Q: What is the target?

A: It is a protein from Geobacter hydrogenophilus containing a tyrosine-specific phosphatase domain. The site combines a helical surface, mixing hydrophobic and basic side chains, with a loop near the C-terminus.

Q: The target sequence is: MAGKDNFHIVTNGEAYRSAQMNGDELRRAIDSYRIKSIINLRGKEEGKWYTEETKISAENHVKHYDLALSADREPTREEMRSLMEIFRSAPRPVLIHCQAGADRSGLVAALWKVIVNKESKGEAGKQLSIMFGHLPVGPAAAMDRFFEGWQPELTKEAIPNA

The starting binder, a nanobody, is: QVQLVESGGGLVQPGGSLRLSCAASRSLSDFLSVGWYRQAPGKERESVASHDFLGTTKYADSVKGRFTISRDNAKNTVYLQMNSLKPEDTAVYYCTTVDVLTGEQSWGQGTQVTVSS

Structure prediction before any mutation:
């Protein structure tokens, strides 16, 4: 399953990542991992994959979120604001996907690990690696530039109640 | 870029209460986290309370059970309710935010709280 649809654990029992799945693959993933929500980084569109994904989500009581991100540029403020709201409200476990499951999914998975799981940037940054098919070259290097420059000091270090 | 303006400080007797306010120049949805720090003369700035976008609140051990952070998103305002104040709470209190896009922390100018007989 992982090799075919680039399916991987982001945080066991909480978050998973993948490429775009067909209907049968998606149904199996929802059932096997008890997925409660899907974060679709390809955005809303009219194609067969989208109609099938939203239909399967409704049939299985899976909340479905659309946030069109580009693999070729850094996220905008509005995209980040929307992503944070999704992170806050999406029932766990979540499935994060884009087309290939490598670039946009890698960035969002890294952000999940820092923001939701409170992991270090170094550990979280492994989500943007060749292991998942991500190469930090060409336009997709925007994902790496954004994550490298993103410095949530309060979130990262200074948890005051420690 | 964001402007944070604290108010509500003052002089209060031990055991008293104050409510601090922090008005932000932008929507609180622009922030991963909002919070309060304080600095007493001759001491380092220390965290007092925080409220992240997930709804998690955190408090310094020295203020737990006495202080409460809250927010009013419609007014772009963060609050710190301070009860059972002690002389040790005397400090300048600073509002702080963490930007959603950059992760950088911003600070207000501070408001003085003095707890004295």
């Amino acid at each position: 399953m992982a090799g075919k649809d680039n399916f991987h654990i982001v945080t066991n029992g909480e978050a998973y990542r993948s490429a775009q799945m067909n209907g049968d693959e998606l149904r199996r993933a929802i059932d096997s991992y008890r997925i409660k929500s899907i974060i679709n980084l390809r955005g809303k569109e009219e194609g067969k994959w989208y109609t099938e994904e939203t239909k399967i989500s409704a049939e299985n009581h899976v909340k479905h979120y659309d946030l069109a991100l580009s693999a070729d540029r850094e996220p905008t403020r509005e995209e980040m604001r929307s992503l944070m709201e999704i992170f806050r409200s999406a029932p766990r476990p979540v499935l994060i996907h884009c087309q290939a499951g490598a670039d946009r999914s890698g960035l969002v998975a890294a952000l999940w690990k820092v923001i939701v799981n409170k992991e270090s940037k170094g550990e979280a940054g492994k989500q943007l690696s060749i292991m998942f098919g991500h190469l930090p070259v060409g336009p997709a290097a925007a994902m790496d530039r954004f994550f490298e420059g993103w410095q949530p000091e309060l979130t990262k270090e200074a948890i005051p109640n420690a | 870029q964001v402007q944070l303006v604290e108010s509500g400080g003052g002089l209060v007797q031990p055991g008293g209460s104050l409510r601090l306010s922090c008005a932000a120049s932008r929507s609180l949805s622009d922030f991963l986290s909002v919070g309060w720090y304080r600095q007493a003369p001759g001491k380092e700035r220390e965290s007092v309370a925080s409220h992240d976008f997930l709804g998690t609140t955190k408090y310094a051990d020295s203020v737990k059970g006495r202080f409460t952070i809250s927010r009013d998103n419609a007014k772009n305002t963060v609050y710190l309710q301070m009860n059972s104040l002690k002389p040790e709470d005397t400090a300048v209190y600073y509002c702080t935010t963490v930007d959603v896009l950059t992760g950088e922390q911003s600070w207000g100018q501070g408001t003085q709280v003095t707890v004295s007989s």

How do they meet?

A: Numbering runs sequentially along each chain, without an antibody scheme. The binder's L32 in CDR1, F53 in CDR2 and V100 in CDR3 gather around target M84, while its D30, D52 and D99 pair with target R81, K118 and R77, respectively. All structures and outcomes here are computed rather than measured, with binding judged from the modelled interface. Each round alters the template, meaning the best design so far.

Q: What does D99→I do in CDR3?

A: It is predicted to be strongly deleterious. The aspartate forms a salt bridge with target R77, whereas isoleucine finds no lasting partner. Removing the countercharge from that arginine is the likely cost.

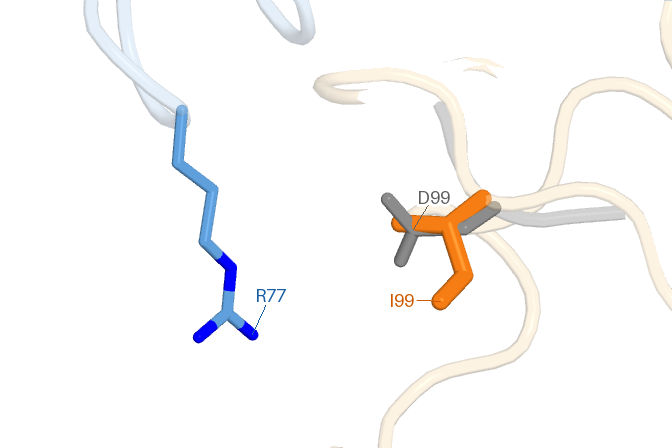
D99→I beside target R77, with the old side chain gray, the new one orange and target residues blue. Throughout, dashed lines are the polar contacts of just the one model drawn; the discussion ignores those that don't recur across predictions.

Q: And Y59→R in CDR2?

A: The substitution is predicted to be neutral. Neither tyrosine nor arginine keeps in contact with the target, so the added charge has no evident partner. The template keeps Y59.

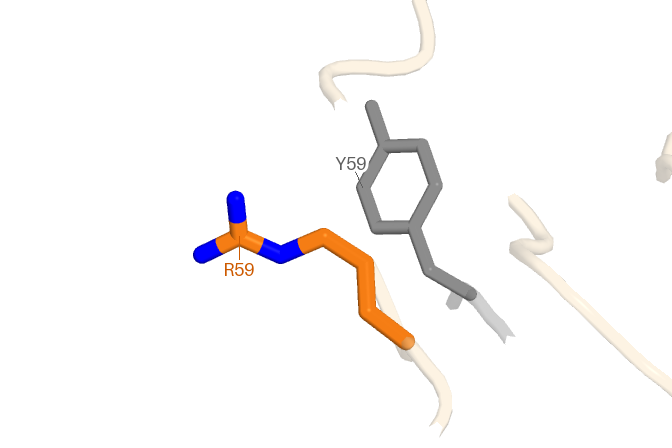
Y59→R, with no target residue near enough to draw.

Q: What about F53→L, also in CDR2?

A: Predicted binding is about the same. Phenylalanine lies against target M84, F87, R88 and I115, while leucine reaches only M84. The ring appears dispensable despite its reach, but the template stays as it is.

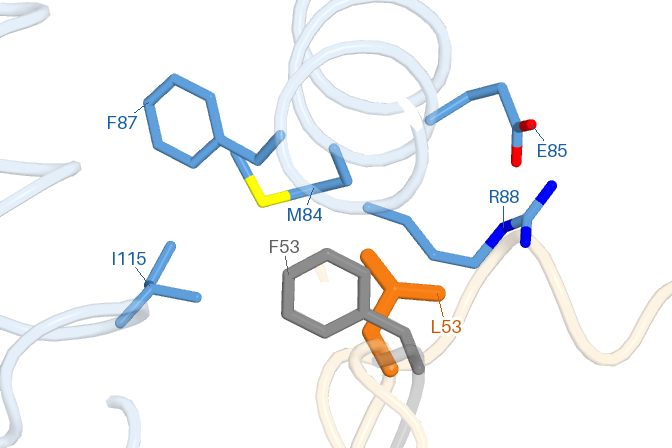
F53→L with target M84, E85, F87, R88 and I115.

Q: How does F53→I compare?

A: It outperforms the template in silico and is carried forward. Isoleucine also keeps only target M84, but the binder's neighboring L54 now takes up target F87 and I115. Elsewhere, binder V100 leaves target M84, and binder T102 loses its backbone hydrogen bond to target Q151. Since leucine brings no gain, size alone is an unlikely explanation; branching close to the backbone may help seat L54.

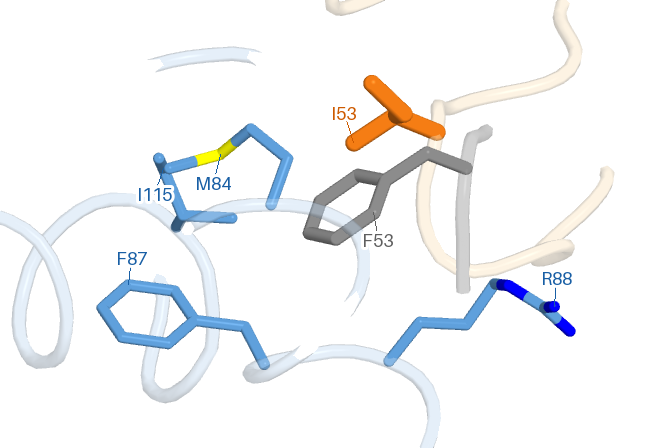
F53→I with target M84, F87, R88 and I115.

Q: What happens with L32→Y in CDR1?

A: Predicted binding is much weaker. Leucine nestles among target M84, W150 and P152; tyrosine keeps P152 and reaches I115 but gives up the others. The binder's V100 also loses target M80 and its backbone hydrogen bond to W150. The larger, polar-tipped ring probably crowds this hydrophobic spot and disturbs CDR3.

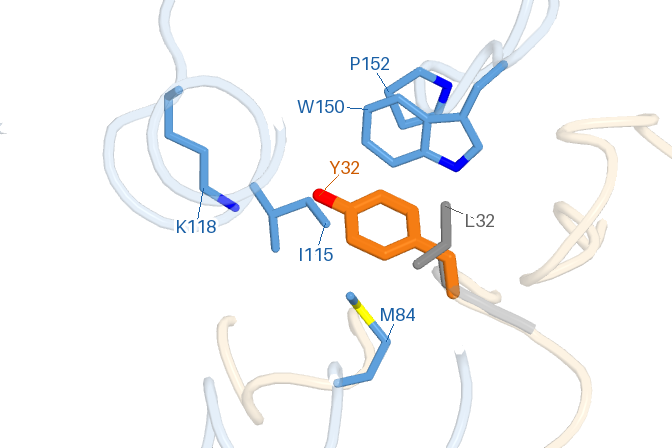
L32→Y with target M84, I115, K118, W150 and P152.

Q: Suppose S33→V in CDR1 comes with Q105→Y in CDR3?

A: The pair is expected to hurt. Position 33 touches target L154 either way. Glutamine 105 rests on L154 and hydrogen-bonds to the target's T155 backbone, whereas tyrosine lies against E153 instead. The binder's Y37 and T96 also lose contacts along this loop. The missing hydrogen bond is a plausible cause, though neither substitution is tested alone.

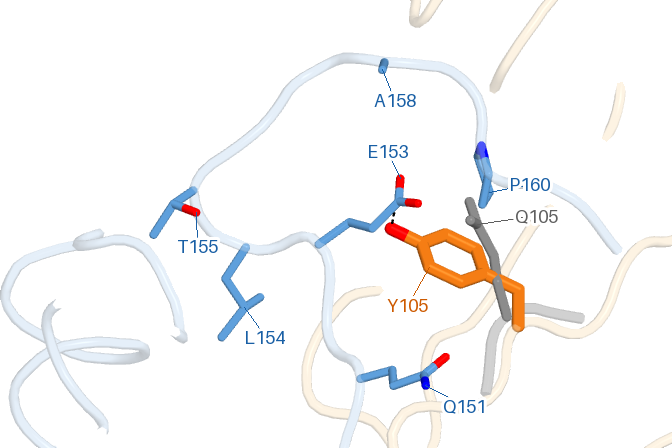
Q105→Y with target Q151, E153, L154, T155, A158 and P160.

Q: What does V34→Y do in CDR1?

A: It makes no clear difference in silico and is not kept. Valine only grazes target L154, and tyrosine has no persistent contact. The binder's Y37 gains L154 as its S33 loses it, and its Y94 reaches target I159, so contacts shift without apparent benefit.

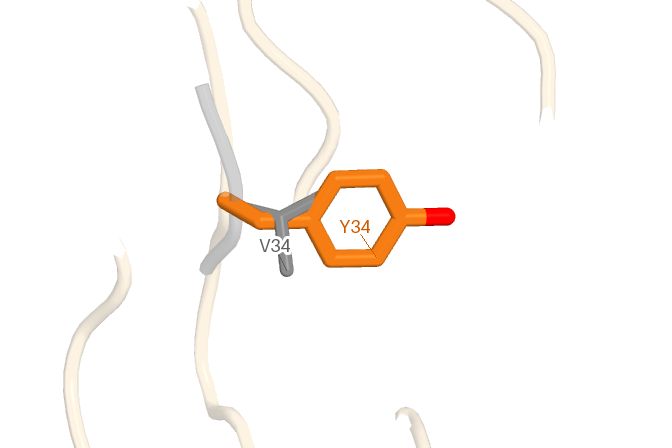
V34→Y, with no target residue close enough to show.

Q: And G103→T in CDR3?

A: This is predicted to be beneficial, and it joins the template. Glycine merely brushes target W150, Q151 and P152. Threonine settles against them and hydrogen-bonds to the Q151 backbone, so a small polar side chain seems to suit this exposed stretch of main chain. The binder's L32 also gains target I115, although its S33 and Y37 lose contacts with target residues 154 to 156.

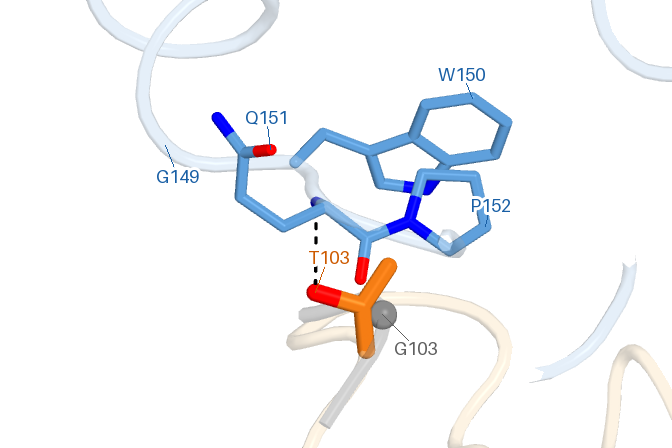
G103→T with target G149, W150, Q151 and P152.

Q: How do S29→P in CDR1 and S50→Y in CDR2 fare together?

A: They underperform the template in silico. Proline loses serine 29's light touch on target R81, and tyrosine 50 only skims target K118 and L154, where serine had no stable contact. The binder's D30 loses a salt bridge to target R77, despite new contacts from its I53 to the target's R88 and its W107 to K156. Proline may constrain CDR1 unfavorably, but the effects cannot be separated.

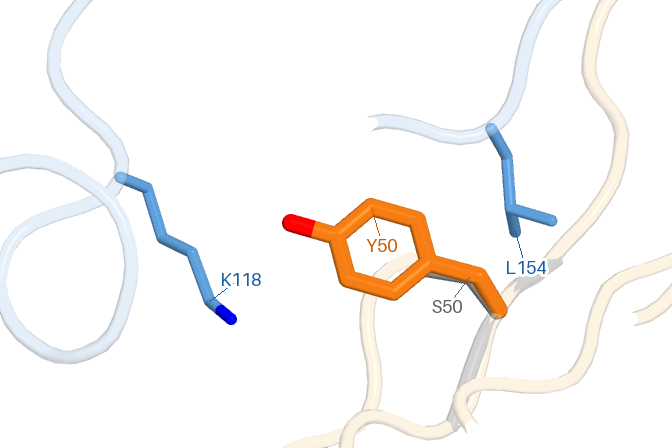
S50→Y with target K118 and L154, the old binder laid onto the new pose.

Q: What about Y59→L with T103→Y?

A: The combination is expected to hurt badly. Position 59 stays off the target. Tyrosine 103 still meets target W150 and Q151, but loses P152 and threonine's hydrogen bond to the Q151 backbone, while binder W107 gains target A158. That points toward position 103, although an indirect effect of leucine 59 remains possible.

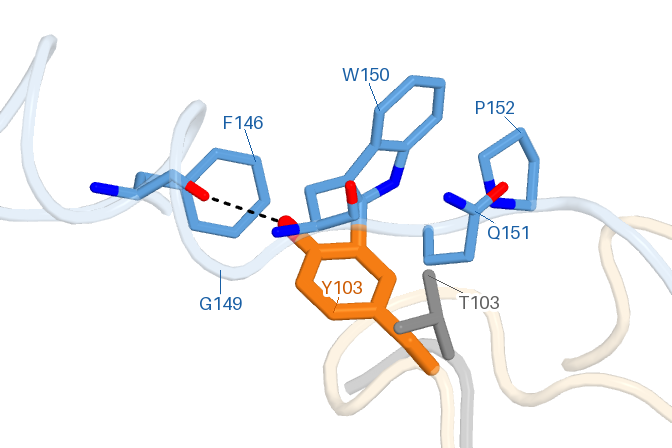
T103→Y with target F146, G149, W150, Q151 and P152.

Q: Does T96→V, at the base of CDR3, change anything?

A: Predicted binding is essentially unchanged. Valine sits more snugly against target L154 than threonine does, as suits a methyl replacing a hydroxyl, and binder W107 reaches target A158. These additions bring no clear gain, so T96 stays.

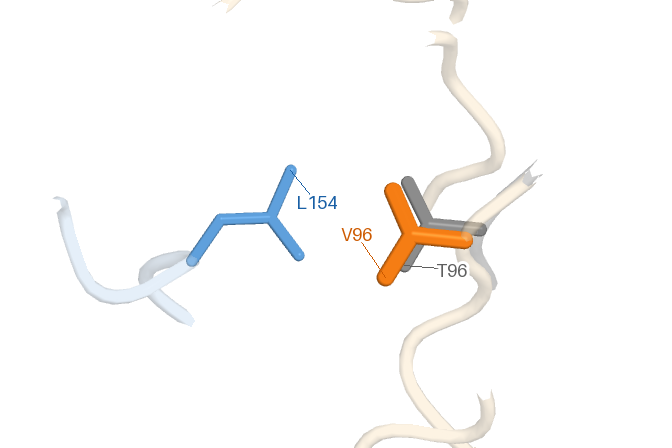
T96→V beside target L154.

Q: And K58→N in CDR2?

A: It is predicted to be neutral and is left out. Neither residue engages the target consistently, which probably explains why losing the charge matters so little.

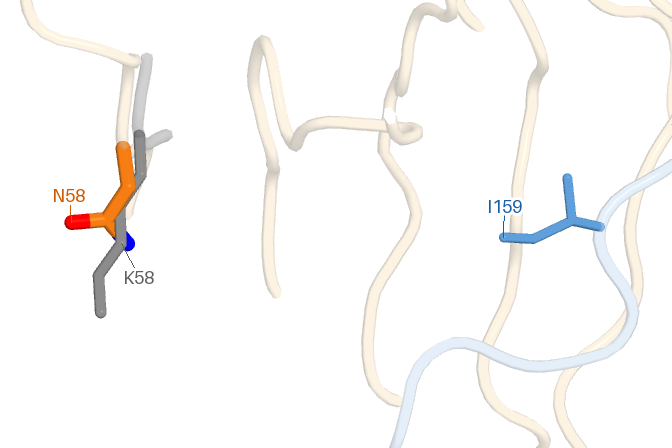
K58→N with target I159.

Q: What does Y59→R do on the current template?

A: Again, predicted binding holds level. Position 59 remains without a partner. The binder's Q105 and W107 pick up target A158, with W107 hydrogen-bonding to its backbone, but this brings no evident advantage and Y59 is retained.

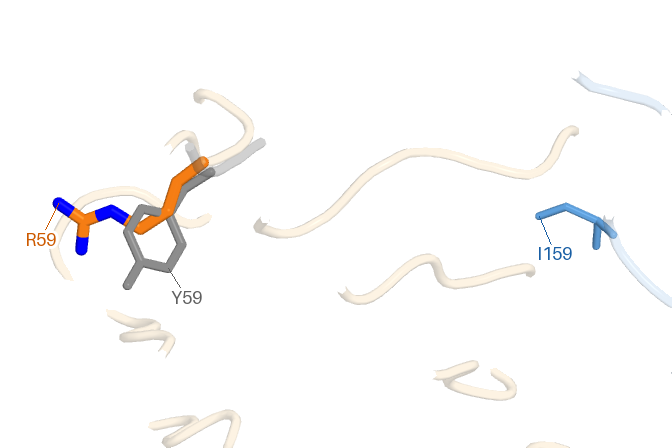
Y59→R with target I159.

Q: What about V98→L and V100→L together in CDR3?

A: Predicted binding is stronger, and both enter the template. Residue 98 moves from target L154 to P152 and E153. Residue 100 keeps target M80 and its backbone hydrogen bond to W150, and adds R81 and M84. The binder's S33 gains target L154 and its Y37 hydrogen-bonds to the T155 backbone, while its L32 loses M84 and its T103 loses P152. The longer side chains plausibly fill the interface better, though neither can be credited alone.

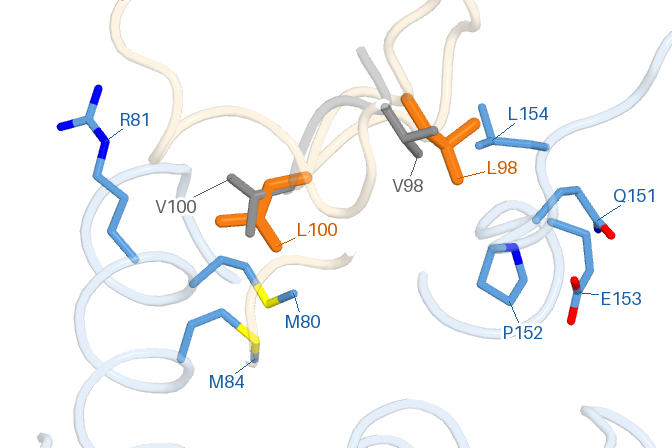
V98→L and V100→L with target M80, R81, M84 and Q151 through L154.

Q: How does L32→I fare alongside D52→F in CDR2?

A: Together they are predicted to be deleterious. Isoleucine keeps target W150 and P152 but loses I115. Phenylalanine gives up aspartate's salt bridge to target K118 and finds nothing in its place. The binder's T56 also leaves K118, and its S33 leaves target L154. Lost charge pairing, poorer hydrophobic fit or both could be responsible.

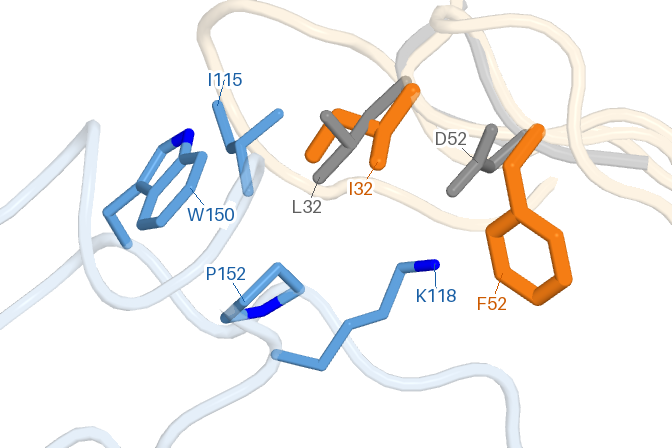
L32→I and D52→F with target I115, K118, W150 and P152.

Q: What does L100→F do?

A: It performs on a par with the template in silico. The ring preserves leucine's contacts with target M80, R81 and M84, and the backbone hydrogen bond to W150 survives. It adds target R77, while binder L101 gains T76 and M80. There seems to be room for bulk but no reward, so L100 stays.

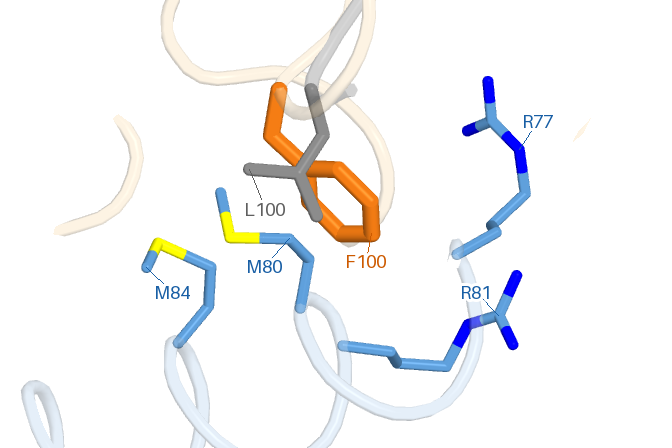
L100→F with target R77, M80, R81 and M84.

Q: And D30→E in CDR1?

A: The substitution is predicted to be neutral and is not adopted. Aspartate forms salt bridges with target R77 and R81, whereas glutamate only brushes them. Keeping a negative charge nearby may be enough, even without close pairing.

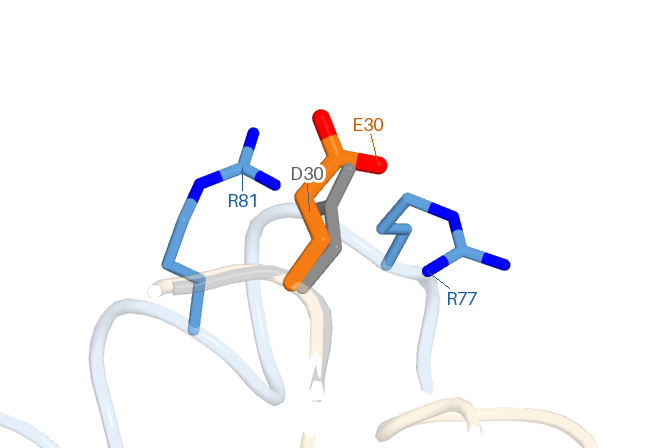
D30→E with target R77 and R81.

Q: What about L101→T in CDR3?

A: It is expected neither to help nor to hurt, and L101 remains. Leucine leans on target R77 and F146, while threonine makes only glancing contact with those and with P75, M80 and W150. Close hydrophobic contact here apparently contributes little.

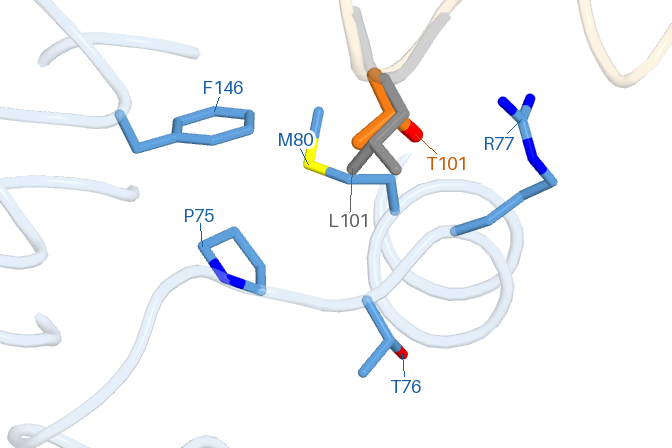
L101→T with target P75, T76, R77, M80 and F146.

Q: Which design comes out best overall?

A: The one carrying F53→I, V98→L, V100→L and G103→T. Its predicted binding is much stronger than the starting nanobody's, and its interface is modelled with confidence.

Its sequence is: QVQLVESGGGLVQPGGSLRLSCAASRSLSDFLSVGWYRQAPGKERESVASHDILGTTKYADSVKGRFTISRDNAKNTVYLQMNSLKPEDTAVYYCTTLDLLTTEQSWGQGTQVTVSS

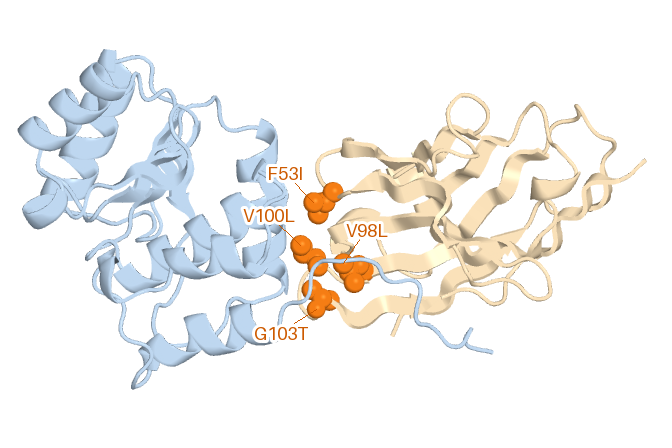
The final complex, with the target pale blue, the binder pale orange and side chains that differ from the start as orange spheres.

Q: What does this target want from a binder?

A: The predictions favor aliphatic side chains across the hydrophobic surface, with acids facing the basic residues around it. On the binder, that means I53 on target M84, L54 on F87 and I115, and L32 among I115, W150 and P152. Leucines at 98 and 100 are favored as a pair, and 100 tolerates phenylalanine. The clearest charge requirement is binder D99 opposite target R77. Binder D52 opposite target K118 looks worth keeping, though it is never changed alone, and position 30 accepts either acid.

Along the target's C-terminal loop, the models favor hydrogen bonds to the backbone: from binder T103 to Q151, and from binder Q105 and Y37 to T155. They argue against isoleucine at 99 and tyrosine at 32. With less certainty, because the substitutions come in pairs, they also disfavor tyrosine at 103 or 105, phenylalanine at 52, and proline 29 with tyrosine 50. The single substitutions at binder positions 34, 58, 59, 96 and 101 barely move predicted binding, and extra contacts alone do not reliably strengthen it.